Biochemist: The target is an iron chaperone from Ruoffia tabacinasalis: METFEEYLNTMGDPEHKEKLTEILVWVKEHYPNLNTRIAWNQPMFTNEGTYIIGFSHSKGHISLAPEVKPIKEFKEEIEALGLSHTNNIIRIKWTDPTPFSLIDTLIKYNLEDKAGYTKFWR

The starting nanobody, numbered sequentially along its chain, is: QVQLVESGGGLVQAGGSLRLSCVVSGSITGPHILGWYRQAPGKQRELVAAISGYGKTYYVDSVKGRFTISKDNAKKTVYLQMNSLKPEDTADYFCNLENVLNPRSQVWGQGTQVTVSS

Computed backbone of the complex, before any changes:
């Protein structure tokens, strides 16, 4: 699996596929400088070789993975939106409204905080 | 199949202007990014400017305020207006179409040479 299209085509539920497609397209269209890749069978966005944000899904939700540091930084905003999270992921239920402003905040934070990074992970 | 044809390159004095055009033949399907890249001799090809399907633009810092990317959907054409040109802008300029969901299906134009004399 090498493209977002191939990943999305593995999804059986058309409404889930549409929701995740909308998010991936939104990110690339708002951040056209980000590169897209599949790593560990998951859609990811990178900037000059460093990881910025990634996505995956399960039966119940989309998982949003911005690394540990942004989750700690924006914990109160995440919880105020009613989204559950771990240290590593934020969960967006299929029935939740898509939190585009949070996604934008996480990407901007990582682009700034990882400016000049050469390693894939923090 | 989609093809990209650039035009508008040439020789210009420093401080001058050029407008590059990229005509898209064929049908673009799905979410896409149109971009201008450049490659100076001995250097890697670099993104200069990009425009999304809904019109969000991006510029590298070295060209901000001098270059403007735009598109005309009726003419299926993307433009790069280059003002206040510097010798450092000398390069081959390439139009690119990237499919958001399948970036391996990228399409490149043949390139158009821009030479900025001092």

All structures and binding effects here are computed, not measured.

Following Y58S, how does predicted binding compare with the start?

Structural biologist: It is worse. Y58, in the binder's CDR2, rests against N33 in a target loop, whereas serine touches neighboring P32 instead. The small side chain probably covers that loop less well, and we keep tyrosine.

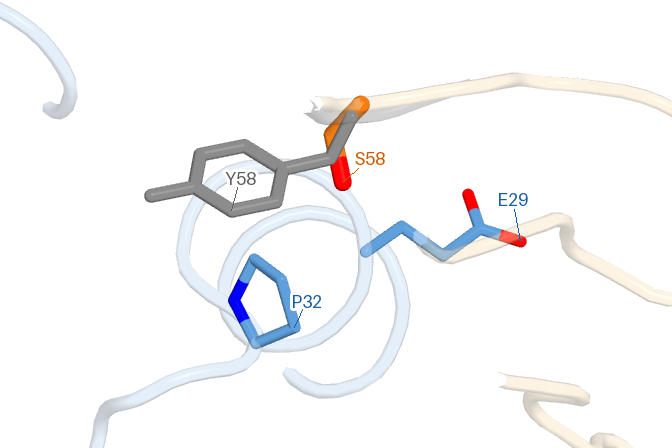
Y58S near target E29 and P32, with the old binder overlaid on the new pose; close-ups show old side chains gray, new ones orange and target residues blue. Only one of the repeated predictions is pictured each time, with dashes for its possible hydrogen bonds; the description keeps to bonds found in a majority of the models.

Biochemist: I only have budget for improvements. Does Y54R with R104K qualify?

Structural biologist: It qualifies; predicted binding goes up. In CDR2, Y54 contacts target E29 and hydrogen-bonds to H30, while arginine forms salt bridges with E22 and E29. In CDR3, lysine preserves the salt bridge to target E2. Positive charge suits that acidic helix, though neither substitution is tested alone. This variant becomes the parent sequence.

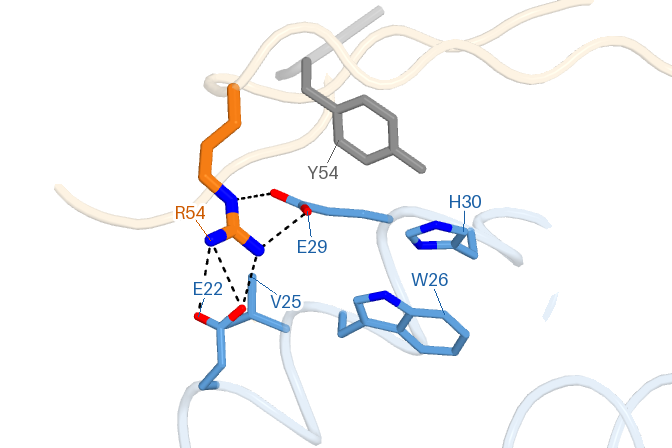
Y54R beside target E22, V25, W26, E29 and H30.

Biochemist: Should Y58R with L101N be considered a downgrade?

Structural biologist: Yes, a large predicted downgrade. In the parent sequence, Y58 engages target P32 and N33, while CDR3's L101 lies against target F4, E5 and L8, with backbone hydrogen bonds to the first two. The variant has no reliable modelled placement, so I can't describe new contacts or apportion blame.

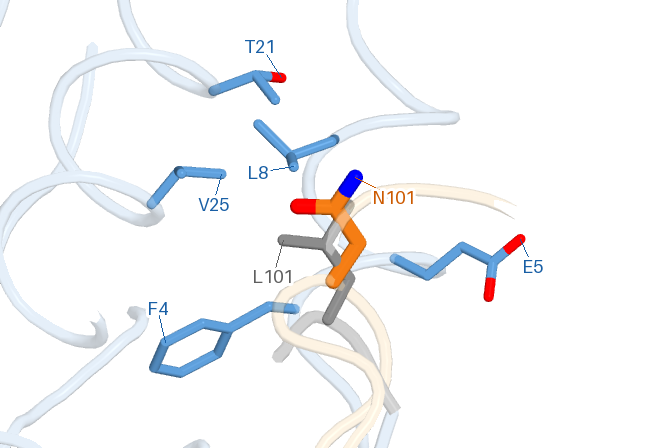
L101N with target F4, E5, L8, T21 and V25.

Biochemist: Rate K56V: helps, hurts or neutral?

Structural biologist: It helps, according to the prediction. Both side chains at this CDR2 position lean on target E29 and H30, so the contacts don't explain the gain. Lysine makes no salt bridge there, and compact valine may fill the space with less flexibility to lose. V56 joins the parent sequence.

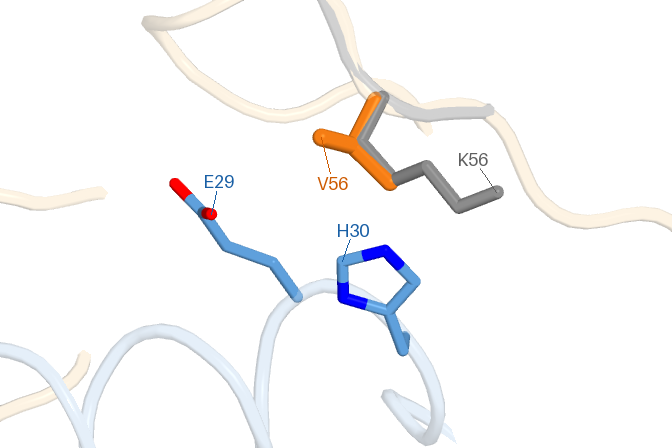
K56V next to target E29 and H30.

Biochemist: After N99G and V100I, how does the binder compare?

Structural biologist: It is predicted to bind comparably. Neither residue at CDR3 position 99 consistently touches the target. Isoleucine at 100 meets target V25 and K28 just as valine does, and L101 picks up V25. The patch seems to accept either branched hydrophobe. The parent sequence stands.

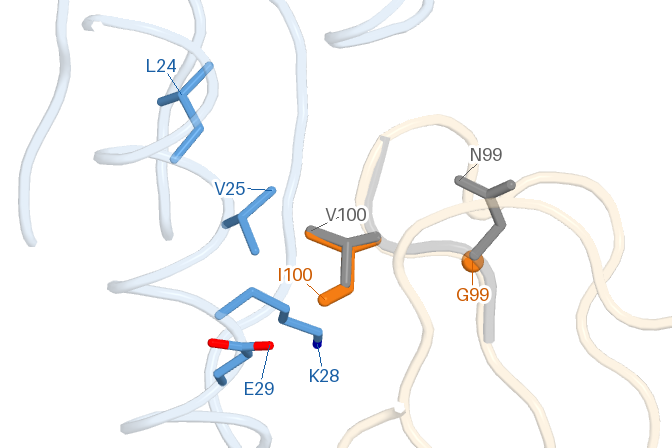
V100I and N99G, with target L24, V25, K28 and E29.

Biochemist: Does I33V earn a place in my budget?

Structural biologist: It doesn't; computed binding is flat. I33, in CDR1, sits against target K28 and E29, while the shorter valine only grazes those and P32. That packing apparently contributes little.

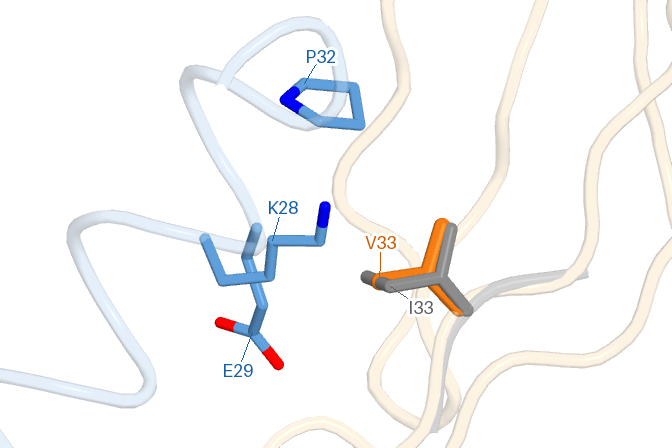
I33V near target K28, E29 and P32.

Biochemist: Is N102R a step down from the parent sequence?

Structural biologist: No, essentially a lateral move in the prediction. Arginine keeps this CDR3 position's contact with target T3 and adds a salt bridge to E5, while the binder's L101 and P103 gain some packing. However, K104 loses its salt bridge to target E2, so the changes may cancel. We keep N102.

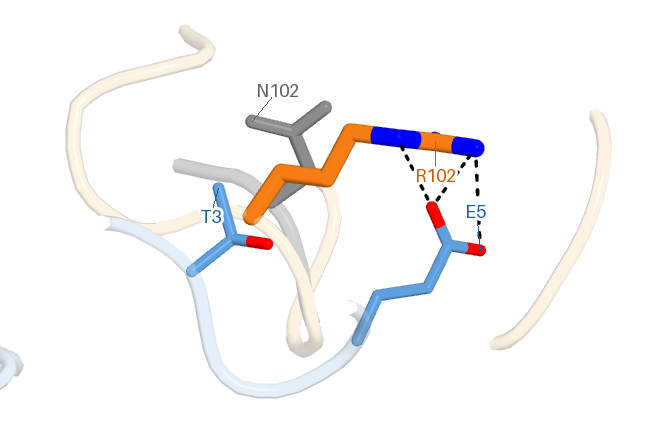
N102R alongside target T3 and E5.

Biochemist: Does V100I with L101M help, hurt or make no difference?

Structural biologist: It is predicted to be neutral and isn't retained. I100 again meets target V25 and K28. Methionine preserves leucine's backbone hydrogen bonds and packing with target F4 and E5, though it misses L8. Another flexible hydrophobic side chain seems an adequate substitute.

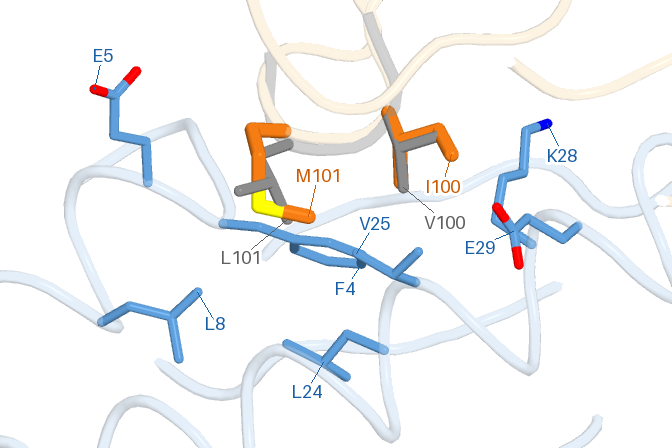
L101M and V100I among target F4, E5, L8, L24, V25, K28 and E29.

Biochemist: How does S105L compare with the parent sequence?

Structural biologist: Expected binding is similar. Neither serine nor leucine at this CDR3 position makes lasting contact, so the added hydrophobic surface appears to have no partner. L101 loses its packing against target F4, without evident cost. Serine stays.

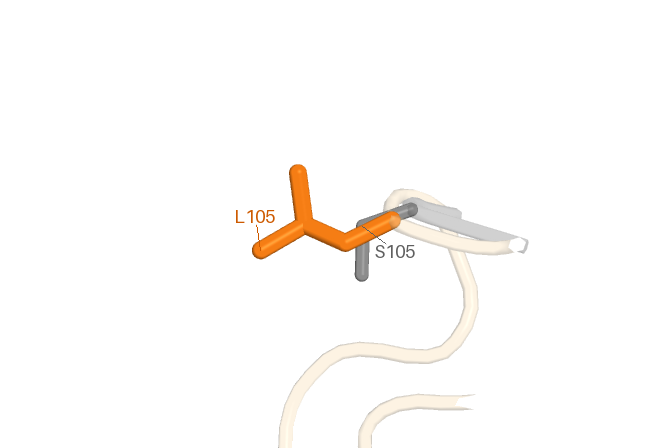
S105L, with no target residue close enough to draw.

Biochemist: Would P31S, S52H, V100R and N102Q together be worth paying for?

Structural biologist: No; predicted binding falls sharply. In the parent sequence, CDR1's P31 touches target V25, CDR2's S52 hydrogen-bonds to E29, V100 meets V25 and K28, and N102 touches T3. The variant's docking is too uncertain to read contacts from. Arginine beside target K28 could be repulsive, and histidine could crowd E29, but these are guesses.

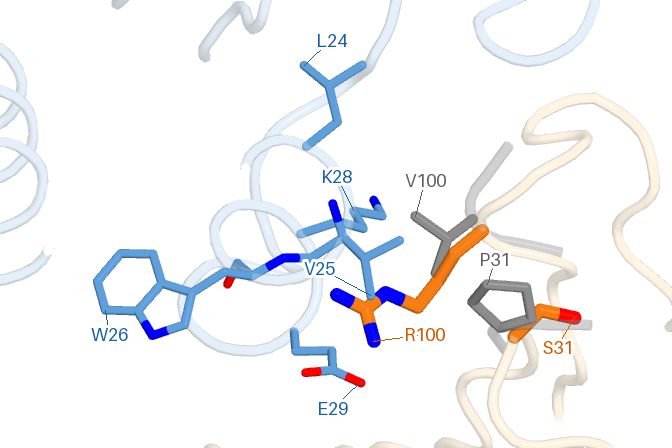
V100R and P31S overlaid on the earlier design's pose, with target L24, V25, W26, K28 and E29.

Biochemist: Would you call A50W with R54M a downgrade?

Structural biologist: Yes, a severe one by prediction. Methionine contacts target E29 and H30 but gives up arginine's salt bridges to E22 and E29. Tryptophan extends CDR2 position 50 from target P32 to N33 as well, while framework L47 loses both. Lost charge pairing and crowding are each plausible causes.

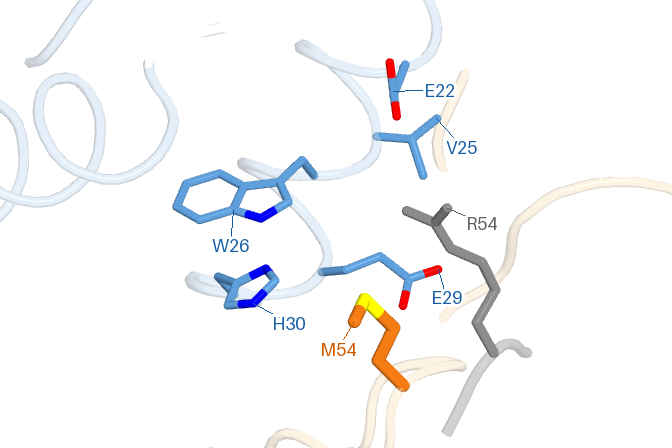
R54M with target E22, V25, W26, E29 and H30.

Biochemist: How do you rate R54K, Y58R, V100N and L101F together?

Structural biologist: They hurt predicted binding badly. K54 only brushes target E29, without either salt bridge, and R58 shifts from the P32 and N33 pair to H30 and P32. N100 leaves target V25 and K28 for E5. F101 reaches target F4, L24, V25, K28 and T36, but loses the backbone bonds to F4 and E5. CDR3 appears reseated, though no single substitution can be blamed.

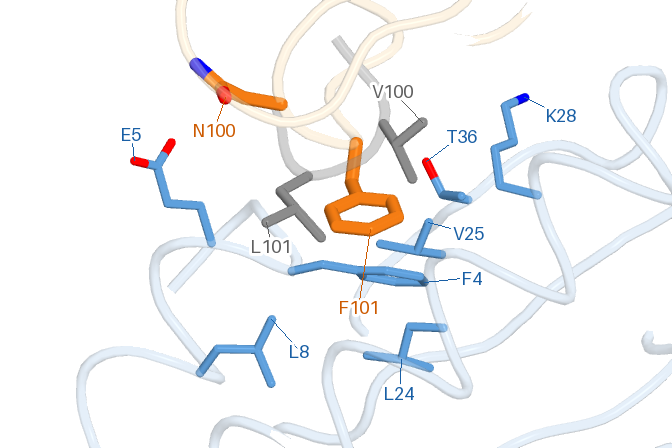
L101F and V100N amid target F4, E5, L8, L24, V25, K28 and T36.

Biochemist: Where do I33L, R54K, V100I and K104D leave the binder?

Structural biologist: About level in predicted binding, so none is kept. L33 holds target K28 and trades E29 for P32, and I100 preserves valine's contacts. K54 bridges to target E29 but not E22. D104 replaces the salt bridge to target E2 with neighboring like charges. That tolerance suggests the E2 pairing is dispensable, and that lysine can serve at 54 when it reaches E29.

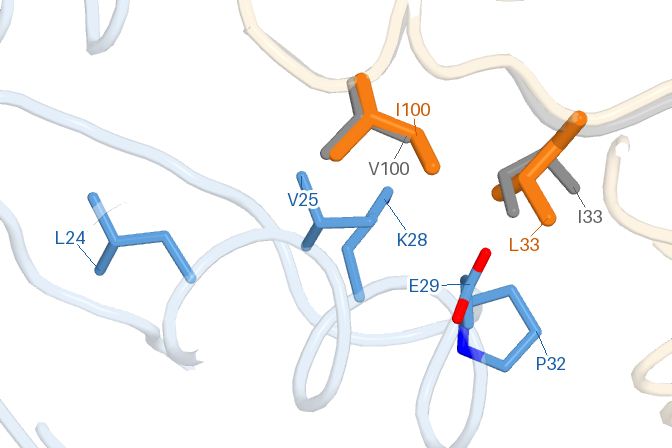
V100I and I33L near target L24, V25, K28, E29 and P32.

Biochemist: Does L101P qualify for my budget?

Structural biologist: It doesn't; modelled binding drops steeply. Backbone hydrogen bonds to target F4 and E5 persist, but packing against F4 and L8 disappears, leaving only E5. Proline's short ring probably can't cover that hydrophobic patch, and it may also constrain the loop.

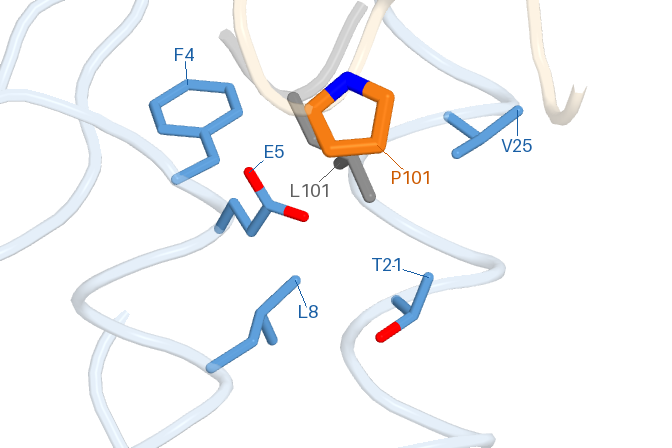
L101P beside target F4, E5, L8, T21 and V25.

Biochemist: Is the variant with I33V, V100I, P103A and Q106N a downgrade?

Structural biologist: No, a predicted upgrade, and the new parent sequence. V33 loosens its contact to a light touch on target K28 and P32, while I100 keeps V25 and K28. In CDR3, position 103 skims target T36 before and after, and 106 stays out of steady contact. The binder's E98 gains packing on target K28, and L101 on V25. CDR3 may settle more snugly, but I can't credit any one substitution.

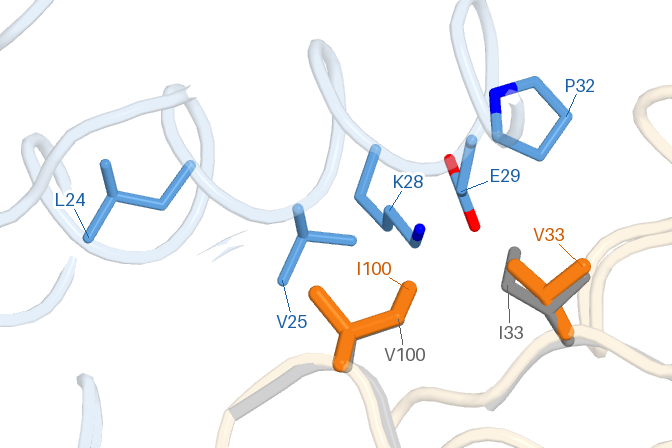
V100I and I33V with target L24, V25, K28, E29 and P32.

Biochemist: And L101N alone: helpful, harmful or neutral?

Structural biologist: Harmful, the prediction says. Asparagine retains the backbone bonds to target F4 and E5 and still touches E5, but loses L8 and V25. As with proline, backbone bonding seems insufficient without a sizeable nonpolar side chain. Leucine stays.

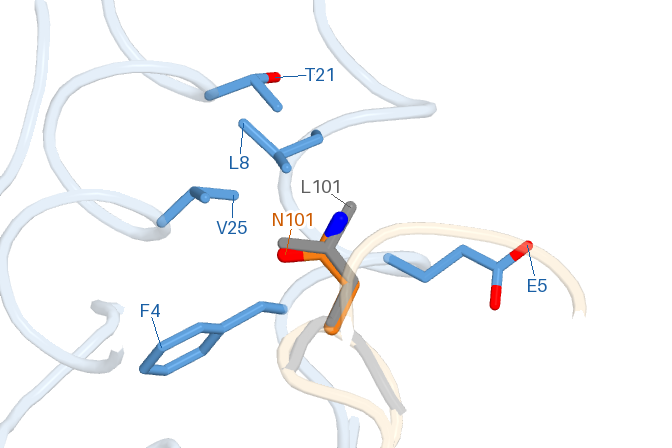
L101N near target F4, E5, L8, T21 and V25.

Biochemist: Following L34V, G53S, V56I and Y58S, how does binding compare?

Structural biologist: It is comparable in the prediction, and the parent sequence stands. Binder positions 34 and 53 make no sustained contact either way. I56 covers target E29 and H30 as valine does, while S58 keeps P32 but loses N33. Y58S is unfavorable alone in the starting binder, so its cost apparently depends on context; the contacts don't show why.

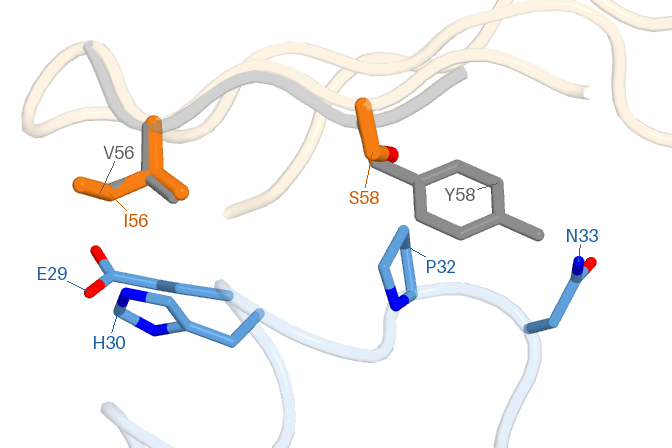
V56I and Y58S beside target E29, H30, P32 and N33.

Biochemist: Should I spend anything on S52T, R54V, Y58N and I100A together?

Structural biologist: No; expected binding goes far down. T52 hydrogen-bonds to target E29 through its backbone, and N58 keeps P32 and N33, adding a hydrogen bond to N33. But V54 merely touches target E29, forfeiting both salt bridges, and A100 keeps K28 while losing V25. Those losses probably outweigh the new contacts, though their shares are unknown.

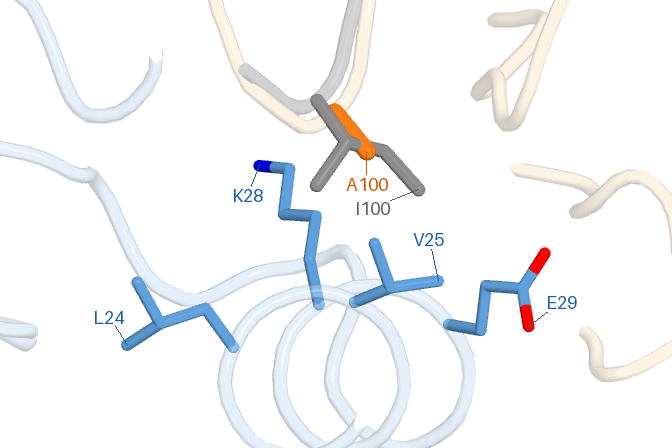
I100A with target L24, V25, K28 and E29.

Biochemist: Which design comes out best overall?

Structural biologist: The one carrying I33V, Y54R, K56V, V100I, P103A, R104K and Q106N. It has a confidently modelled interface and is predicted to bind far better than the start: QVQLVESGGGLVQAGGSLRLSCVVSGSITGPHVLGWYRQAPGKQRELVAAISGRGVTYYVDSVKGRFTISKDNAKKTVYLQMNSLKPEDTADYFCNLENILNAKSNVWGQGTQVTVSS

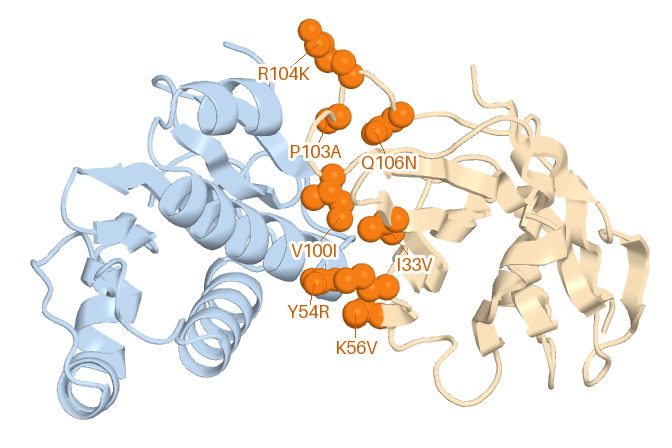
The final complex, with the target pale blue, the binder pale orange and side chains that differ from the start as orange spheres.

Biochemist: So what does this target want from a binder?

Structural biologist: The predictions favor hydrophobic packing from CDR3 and charge pairing from CDR2. Position 101 suits leucine, or perhaps methionine, over the patch formed by target F4, L8 and V25, with backbone bonds to F4 and E5. Position 100 suits valine or isoleucine against target V25 and K28, and binder E98 pairs with that same lysine.

In CDR2, they favor a positive side chain at 54, with arginine reaching both target E22 and E29, and a branched hydrophobe at 56 against E29 and H30. The best design also keeps S52 bonded to target E29, and L47, A50 and Y58 around the target's P32 loop. Positions 33, 102, 104 and 105 look more forgiving.

The predictions argue most directly against proline or asparagine at 101. Uncharged replacements for R54, polar or tiny residues at 100, tryptophan at 50 and arginine at 58 also look risky, although that evidence comes only from combined substitutions.